# Mutational analysis of a minibinder for a DUF4142 protein

The target is a DUF4142 domain-containing protein from Alphaproteobacteria, or possibly one domain of it: MDRRHVLATLAAAVAAGPALAQQTMGSGSSGAAMSGTSSQMSGGMMPMGQAEQQYMQRTMMVGSVALETSKIALEKARNDDVKQFAKFEAEEQQTVAEIIRSMGDPSSTASTQSMPQGDMAQMVEKLRGTQAGAEFDRMYVMGQIQGHQELLKVQEEYIRGGQNMHVKHIAMLAAGRIREHIEDLQDLQKRKG

The starting minibinder has 63 residues: RRRRRRRHEFWRLLLKVVFRLSPGFSEEDFRELVALVKKSMDSGMSPEEFAERLREFAREKRQ

Predicted complex (target, then binder):
């Protein structure tokens, strides 16, 4: 029973991705400038503009917190399911970072250099200073939920308004996976309650 | 636990394929890929077999 739900959730998130609805709504509701302007934007893919660069920068920034805290949790988490989440999260965020770096202009610093800074760095260091045990695990899971909710907003905002289909496809896959992670994290939080 | 590992591995493979091929994707191509993912997940396909199916998909789209 639960096995089929879990697998269907990943596939449903990808299949239910709003690409078709966004394409249809974008064509009909946004006006002709987006879908009827083939003479300027030939072939259905828009160039990389400020919206794409801001999307990539925000995704990298928020993702860097999830990555760094997951590395800490690999060392300190006591719950085996939390450790497994941290392992997969670290690997997945590393893959996203590699892909976003590859999409960006190699000469641009906006998409290629993103580490936790300011308040985000302080959040990472607060977790690092928390003693291993149940409180560490709770703090990690709570922080991951908050970070994933922020990261989901970043993806959804780009999916709704972004004009680069390549970036939009990446955002749709990320959004689906983020929703799965939020469910997993909420399950972990509930069981430890 | 084994299913979380499988979803993890599937998603990473899928993301890499979309990144590599998506500049040339039509909306139909994307829908076909999503259908392949659903079929592969429902059938219990291994990540290694899924990677091979993705390579076949990629070859078909390169003309």
């Amino acid at each position: 029973m639960d096995r089929r739900h879990v697998l269907a959730t990943l596939a449903a998130a990808v299949a239910a991705g709003p690409a078709l609805a966004q394409q249809t709504m974008g064509s009909g509701s946004s006006g002709a400038a987006m879908s009827g302007t083939s003479s300027q934007m030939s072939g259905g893919m828009m160039p990389m503009g400020q919206a794409e660069q801001q999307y990539m920068q925000r995704t990298m920034m928020v993702g860097s917190v999830a990555l760094e805290t997951s590395k800490i949790a690999l060392e300190k988490a006591r719950n085996d399911d939390v450790k497994q989440f941290a392992k997969f999260e670290a690997e997945e965020q590393q893959t996203v970072a590699e892909i976003i770096r590859s999409m960006g202009d190699p000469s641009s610093t906006a998409s290629t250099q993103s580490m936790p800074q300011g308040d985000m760095a302080q959040m990472v260091e607060k977790l690092r200073g928390t003693q291993a045990g149940a409180e560490f695990d709770r703090m990690y899971v709570m922080g991951q939920i908050q970070g994933h909710q922020e990261l989901l907003k970043v993806q959804e905002e780009y999916i709704r308004g972004g004009q680069n289909m390549h970036v939009k496809h990446i955002a749709m896959l990320a959004a689906g996976r983020i929703r799965e992670h939020i469910e997993d994290l909420q399950d972990l939080q509930k069981r430890k309650g | 636990r084994r299913r979380r590992r499988r979803r993890h591995e599937f998603w990473r493979l899928l993301l890499k394929v979309v990144f590599r091929l998506s500049p040339g994707f039509s909306e139909e191509d994307f829908r076909e890929l999503v259908a392949l993912v659903k079929k592969s997940m429902d059938s219990g396909m291994s990540p290694e077999e899924f990677a091979e199916r993705l390579r076949e998909f990629a070859r078909e789209k390169r003309q």

The site is mostly helical. It combines the target's acidic E91 and E92 with a hydrophobic stretch around V96, I99, I170 and L173, bordered by H166 and H169. The binder's first helix lies along this surface, while its second reaches toward the target's N-terminal residues. All structures here are models, so every effect on binding is a prediction. Each mutant is compared with the parent, the best design up to that point.

## 1. H8A and S22T

The calculation disfavors H to A at position 8 combined with S to T at position 22. Alanine still touches the target's F88 but loses histidine's hydrogen bonds to E91 and E92, while threonine loses serine's to H166 and H169. Either loss could be responsible.

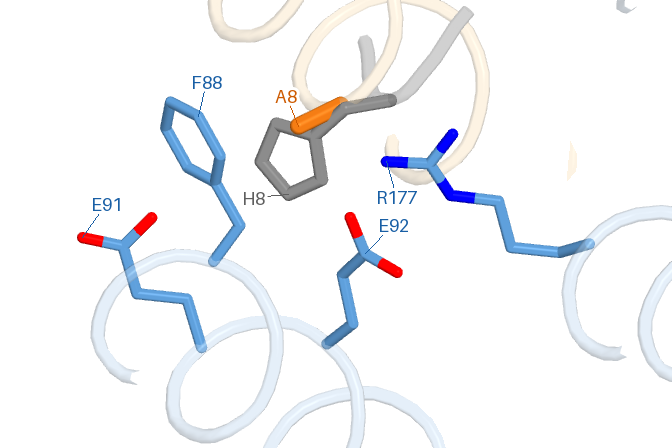
H8A near the target's F88, E91 and E92, with the old side chain gray, the new one orange and target residues blue. The close-ups each come from a single predicted structure, whose polar contacts are dashed; the text goes by what most predictions agree on, which may be fewer bonds.

## 2. L15R

L to R at position 15 is strongly disfavored. Leucine rests against the target's I99, I170 and L173, whereas the arginine mutant cannot be placed reliably. Burying a charge among these hydrophobic residues is probably too costly.

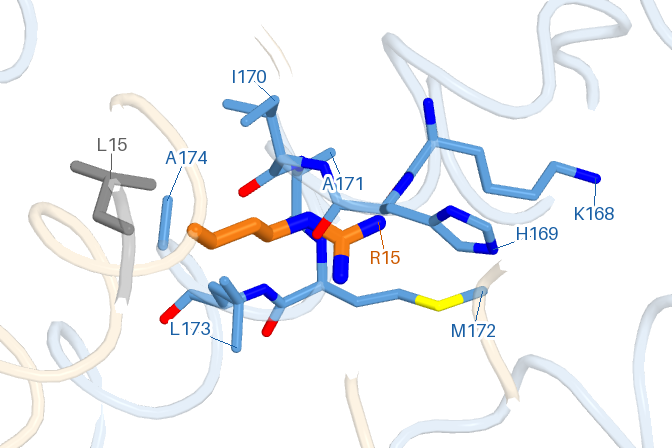
L15R overlaid on the parent's pose, near the target's I170 and L173.

## 3. H8W

With H to W at position 8, the design is heavily disfavored. No dependable binding arrangement emerges. Tryptophan may be too bulky for the space histidine occupies between the target's F88, E91 and E92.

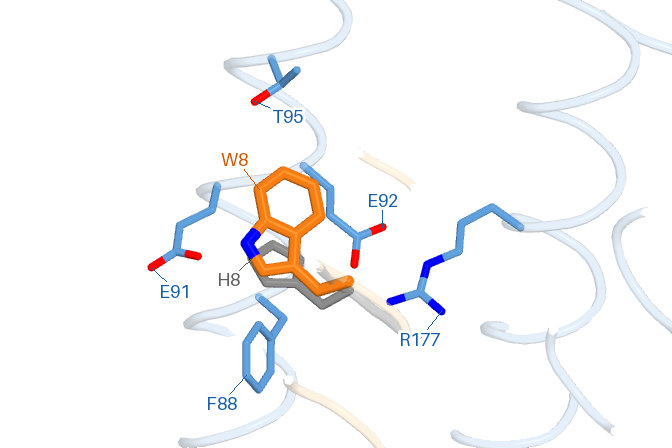
H8W beside the target's F88, E91 and E92.

## 4. H8K

The calculation also strongly disfavors H to K at position 8. Lysine might seem suited to the target's glutamates, yet its model is unreliable too. Positive charge alone apparently cannot replace a compact ring that both packs and hydrogen bonds.

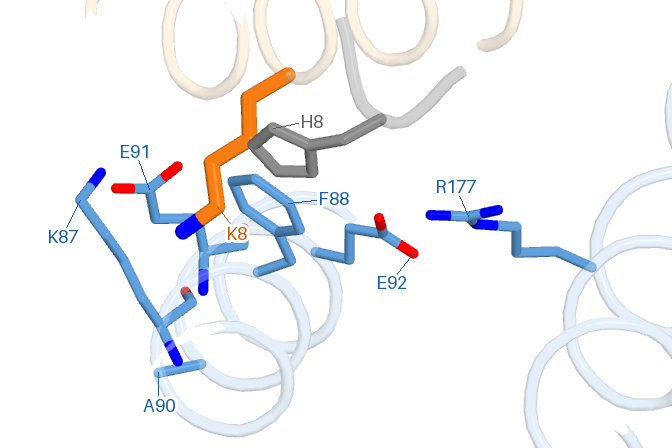
H8K overlaid on the parent's pose, near the target's F88, E91 and E92.

## 5. F19L

F to L at position 19 is disfavored. Phenylalanine spans the target's I99, S102 and M103, but leucine reaches only I99, and the binder repositions. The larger ring seems needed to cover this patch.

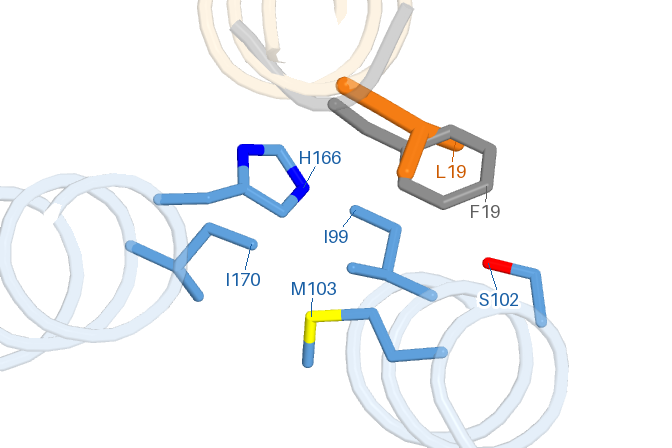
F19L with the target's I99, S102 and M103.

## 6. M41F

The calculation favors M to F at position 41, and this mutant becomes the parent. Methionine in the second helix lies against the target's L7, which phenylalanine only grazes. The contacts do not explain the improvement.

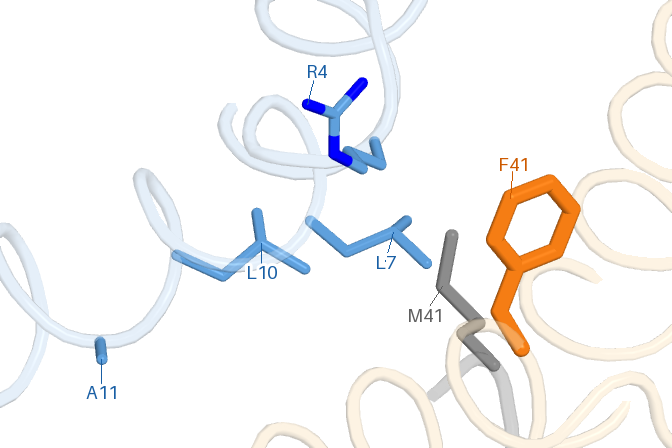
M41F near the target's L7, L10 and A11.

## 7. P23V and S26D

Together, P to V at position 23 and S to D at position 26 are disfavored. Valine keeps proline's contact with the target's H166, and neither residue at loop position 26 engages the target consistently. The binder moves, however, and its S22 loses the hydrogen bond to the target's H169, a possible cost that cannot be assigned to either mutation alone.

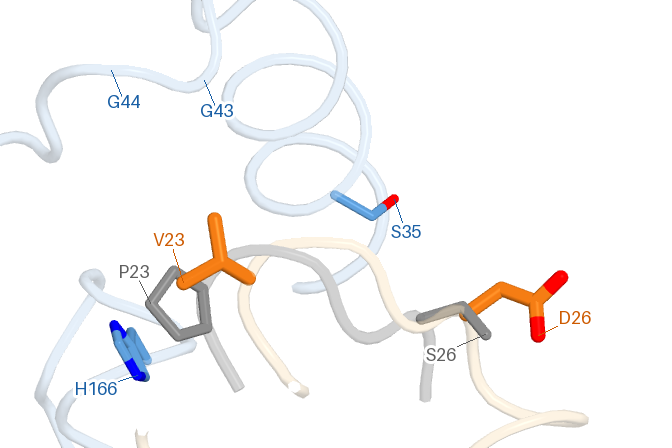
P23V and S26D with the target's G43, G44 and H166.

## 8. L15Y

L to Y at position 15 is disfavored by a wide margin. Tyrosine adds contacts with the target's T95, V96 and A174 but loses I170. The binder's W11 also leaves the target's E92 and trades its hydrogen bond to the L173 backbone for one to E180. The large ring appears to crowd its neighbor, so touching more residues need not mean fitting better.

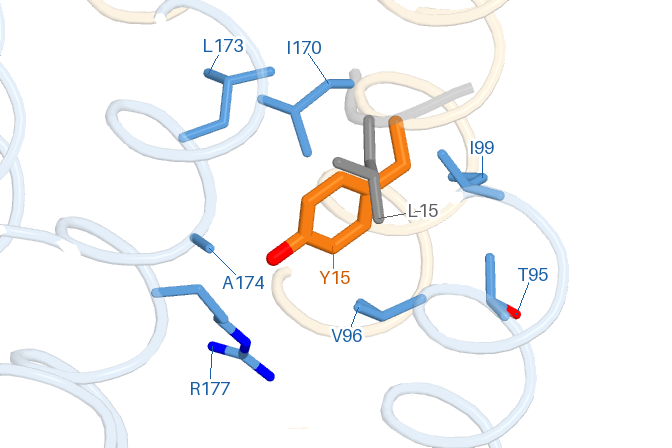
L15Y among the target's T95, V96, I99, I170 and L173.

## 9. E27M

The calculation disfavors E to M at position 27. Neither side chain holds a consistent target contact in these models, leaving the result unexplained by the interface.

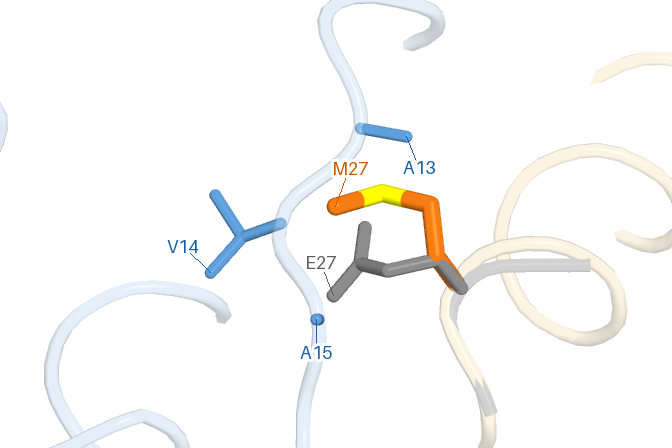
E27M near the target's A13, V14 and A15, with the parent overlaid on the mutant's pose.

## 10. V18A

V to A at position 18 is favored and carried forward. Valine leans on the target's L173, whereas alanine only brushes L173 and H166. The binder's F19 now reaches H166 and its F30 reaches L173, although its W11 loses packing with L173. A smaller side chain may let these neighbors settle more comfortably.

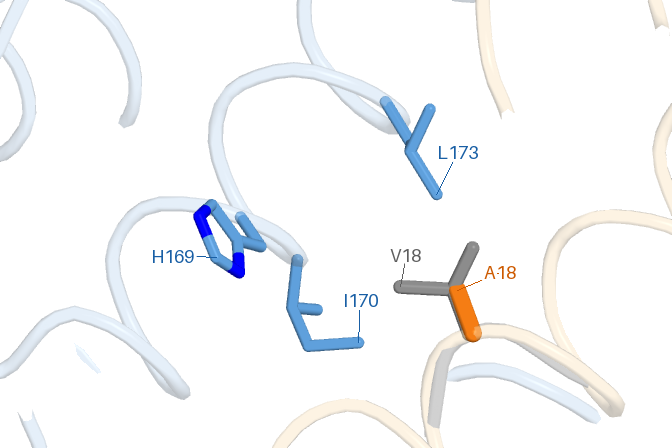
V18A beside the target's H169, I170 and L173.

## 11. F10V and L14Q

Pairing F to V at position 10 with L to Q at position 14 is strongly disfavored. Position 10 has no persistent target contact either way. Glutamine still meets the target's L173, but sets a polar amide against a hydrocarbon side chain, and the binder shifts. That mismatch could be responsible, as could poorer packing within the binder without F10.

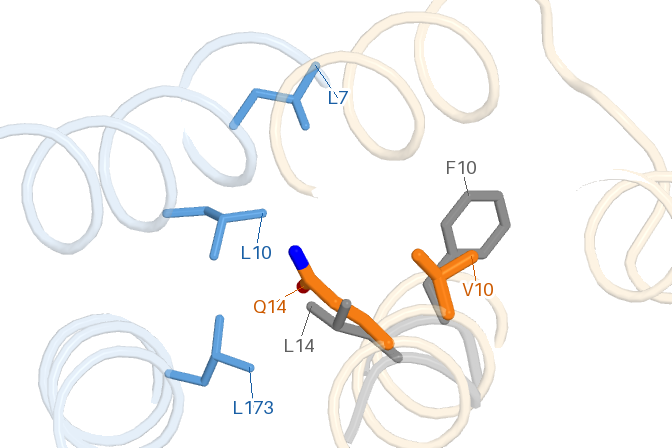
L14Q and F10V with the target's L7, L10 and L173.

## 12. R12E and F41L

The calculation weighs heavily against R to E at position 12 with F to L at position 41. Glutamate keeps the hydrogen bond to the target's T95 but loses arginine's salt bridge to E91, placing negative charge beside an acidic patch. Leucine gives up the faint contact with the target's L7, and the binder moves. Charge repulsion is plausible, though the mutations are not separated.

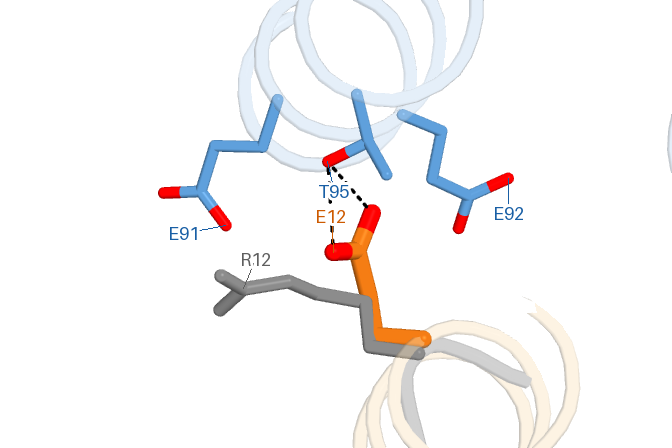
R12E near the target's E91, E92 and T95, with the parent overlaid on the mutant's pose.

## 13. R1M and W11F

R to M at position 1 with W to F at position 11 is favored, giving a new parent. Methionine forfeits a salt bridge to the target's D81. Phenylalanine loses tryptophan's hydrogen bond to the target's L173 backbone but retains E92, V96 and R177 and adds A174, while the binder's L15 gains V96. The smaller ring may fit better, but neither mutation can be credited alone.

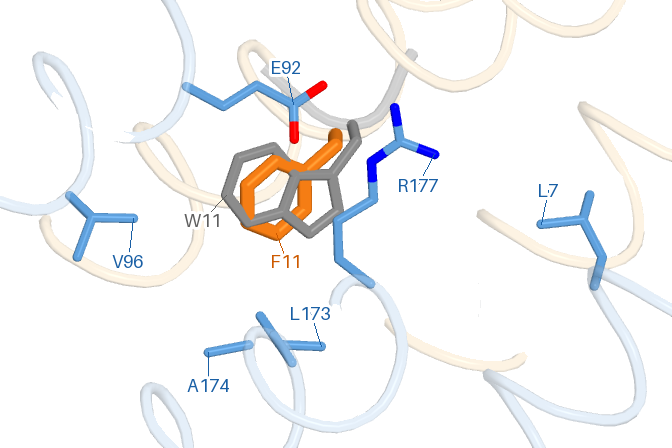
W11F among the target's E92, V96, L173, A174 and R177.

## 14. F30H and D42I

Combining F to H at position 30 with D to I at position 42 is sharply disfavored. Histidine keeps the target's H169 and M172 but loses V14 and L173, and position 42 stays without a lasting contact. As the binder shifts, its L15 loses the target's V96 and I170. A smaller, more polar ring may weaken the hydrophobic interface, though D42I could also contribute.

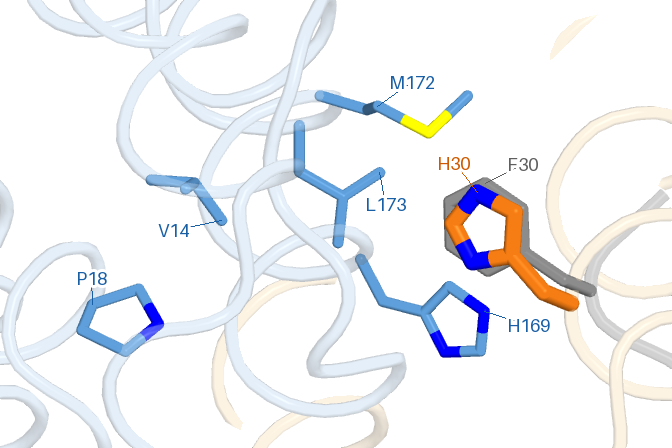
F30H with the target's V14, H169, M172 and L173.

## 15. R3Y

R to Y at position 3 is neither favored nor disfavored, so the parent stays. Arginine only skims the target's M1, and tyrosine finds no regular partner. The binder shifts, its R7 exchanging a salt bridge with the target's D184 for one with E180, perhaps an even trade.

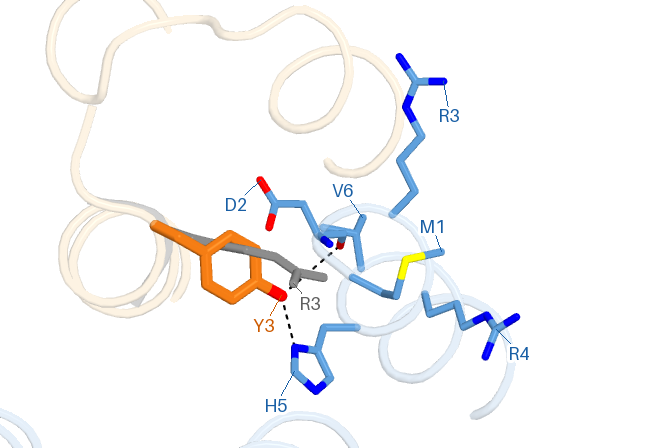
R3Y near the target's M1, D2 and R3.

## 16. R3Q and L15I

The calculation favors R to Q at position 3 together with L to I at position 15, and both are retained. Glutamine has no stable target contact. Isoleucine keeps the target's I99, I170 and L173 but releases V96, while the binder moves and its R7 loses the salt bridge to the target's D184. Isoleucine's branching may suit the pocket, although the contacts show no obvious gain.

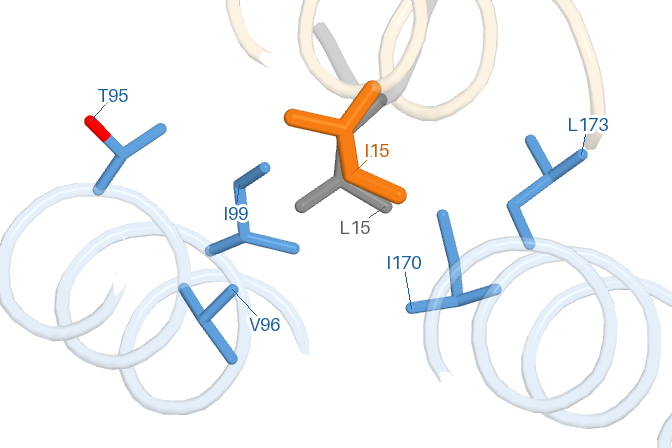
L15I among the target's V96, I99, I170 and L173.

## 17. K38R

The calculation is indifferent to K to R at position 38, which is not kept. A glancing contact with the target's L7 gives way to one with L10 as the binder shifts. Both side chains are long and positive, and neither appears to contribute much.

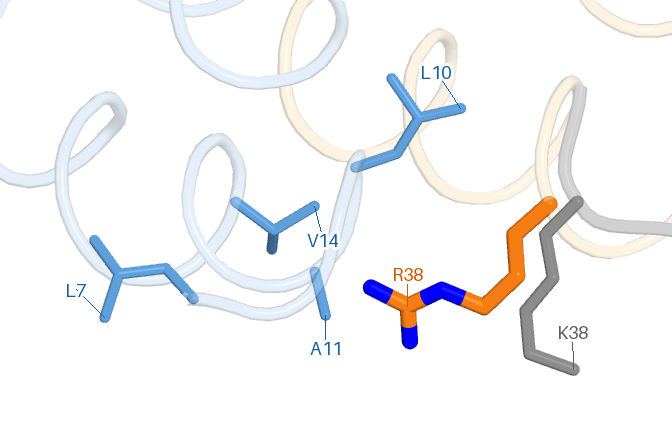
K38R near the target's L7, L10 and A11.

## 18. Q3R

Reverting Q to R at position 3 makes no appreciable difference, and the parent stands. The binder repositions, but neither residue contacts the target consistently. This suggests that L15I supplies the improvement in mutant 16.

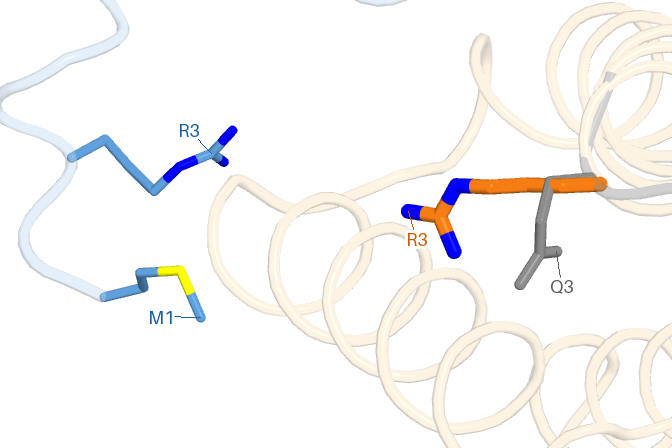
Q3R beside the target's M1 and R3.

## What the target wants from a binder

The best design is mutant 16, which carries R1M, R3Q, W11F, L15I, V18A and M41F: MRQRRRRHEFFRLLIKVAFRLSPGFSEEDFRELVALVKKSFDSGMSPEEFAERLREFAREKRQ

It is strongly favored over the starting design, and its interface is predicted with confidence.

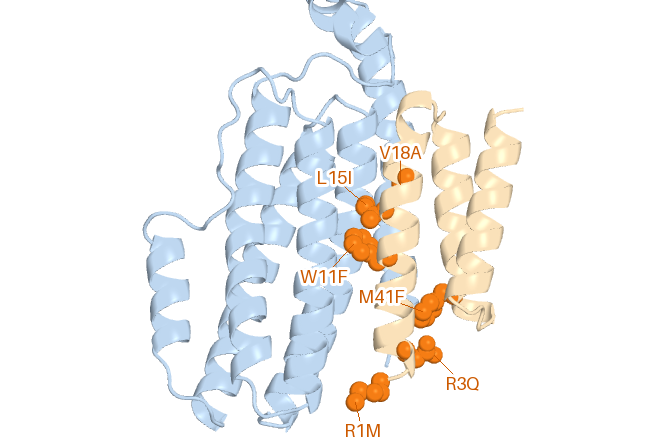
The final complex, with the target pale blue, the binder pale orange and side chains that differ from the start as orange spheres.

The predictions favor a closely fitted hydrophobic center. Binder position 15 needs a medium-sized aliphatic side chain, preferably isoleucine, against the target's I99, I170 and L173. Position 19 prefers phenylalanine to leucine over the target's I99, S102 and M103, and position 18 prefers alanine to valine. The binder's F11, L14 and F30 complete this surface, though evidence for each comes from paired mutations.

At the polar edges, the predictions favor histidine at position 8, hydrogen bonded to the target's E91 and E92. Paired mutations also support keeping the binder's R12 by the target's E91 and its S22 by H166 and H169. Further out, the binder's F41 and E27 are preferred over methionine for unclear reasons, while positions 3 and 38 tolerate the substitutions tried.

The changes to avoid, according to the calculation, are charge or aromatic bulk at position 15 and tryptophan or lysine at position 8. Less certainly, it also disfavors negative charge at position 12 and polar side chains at positions 14 and 30.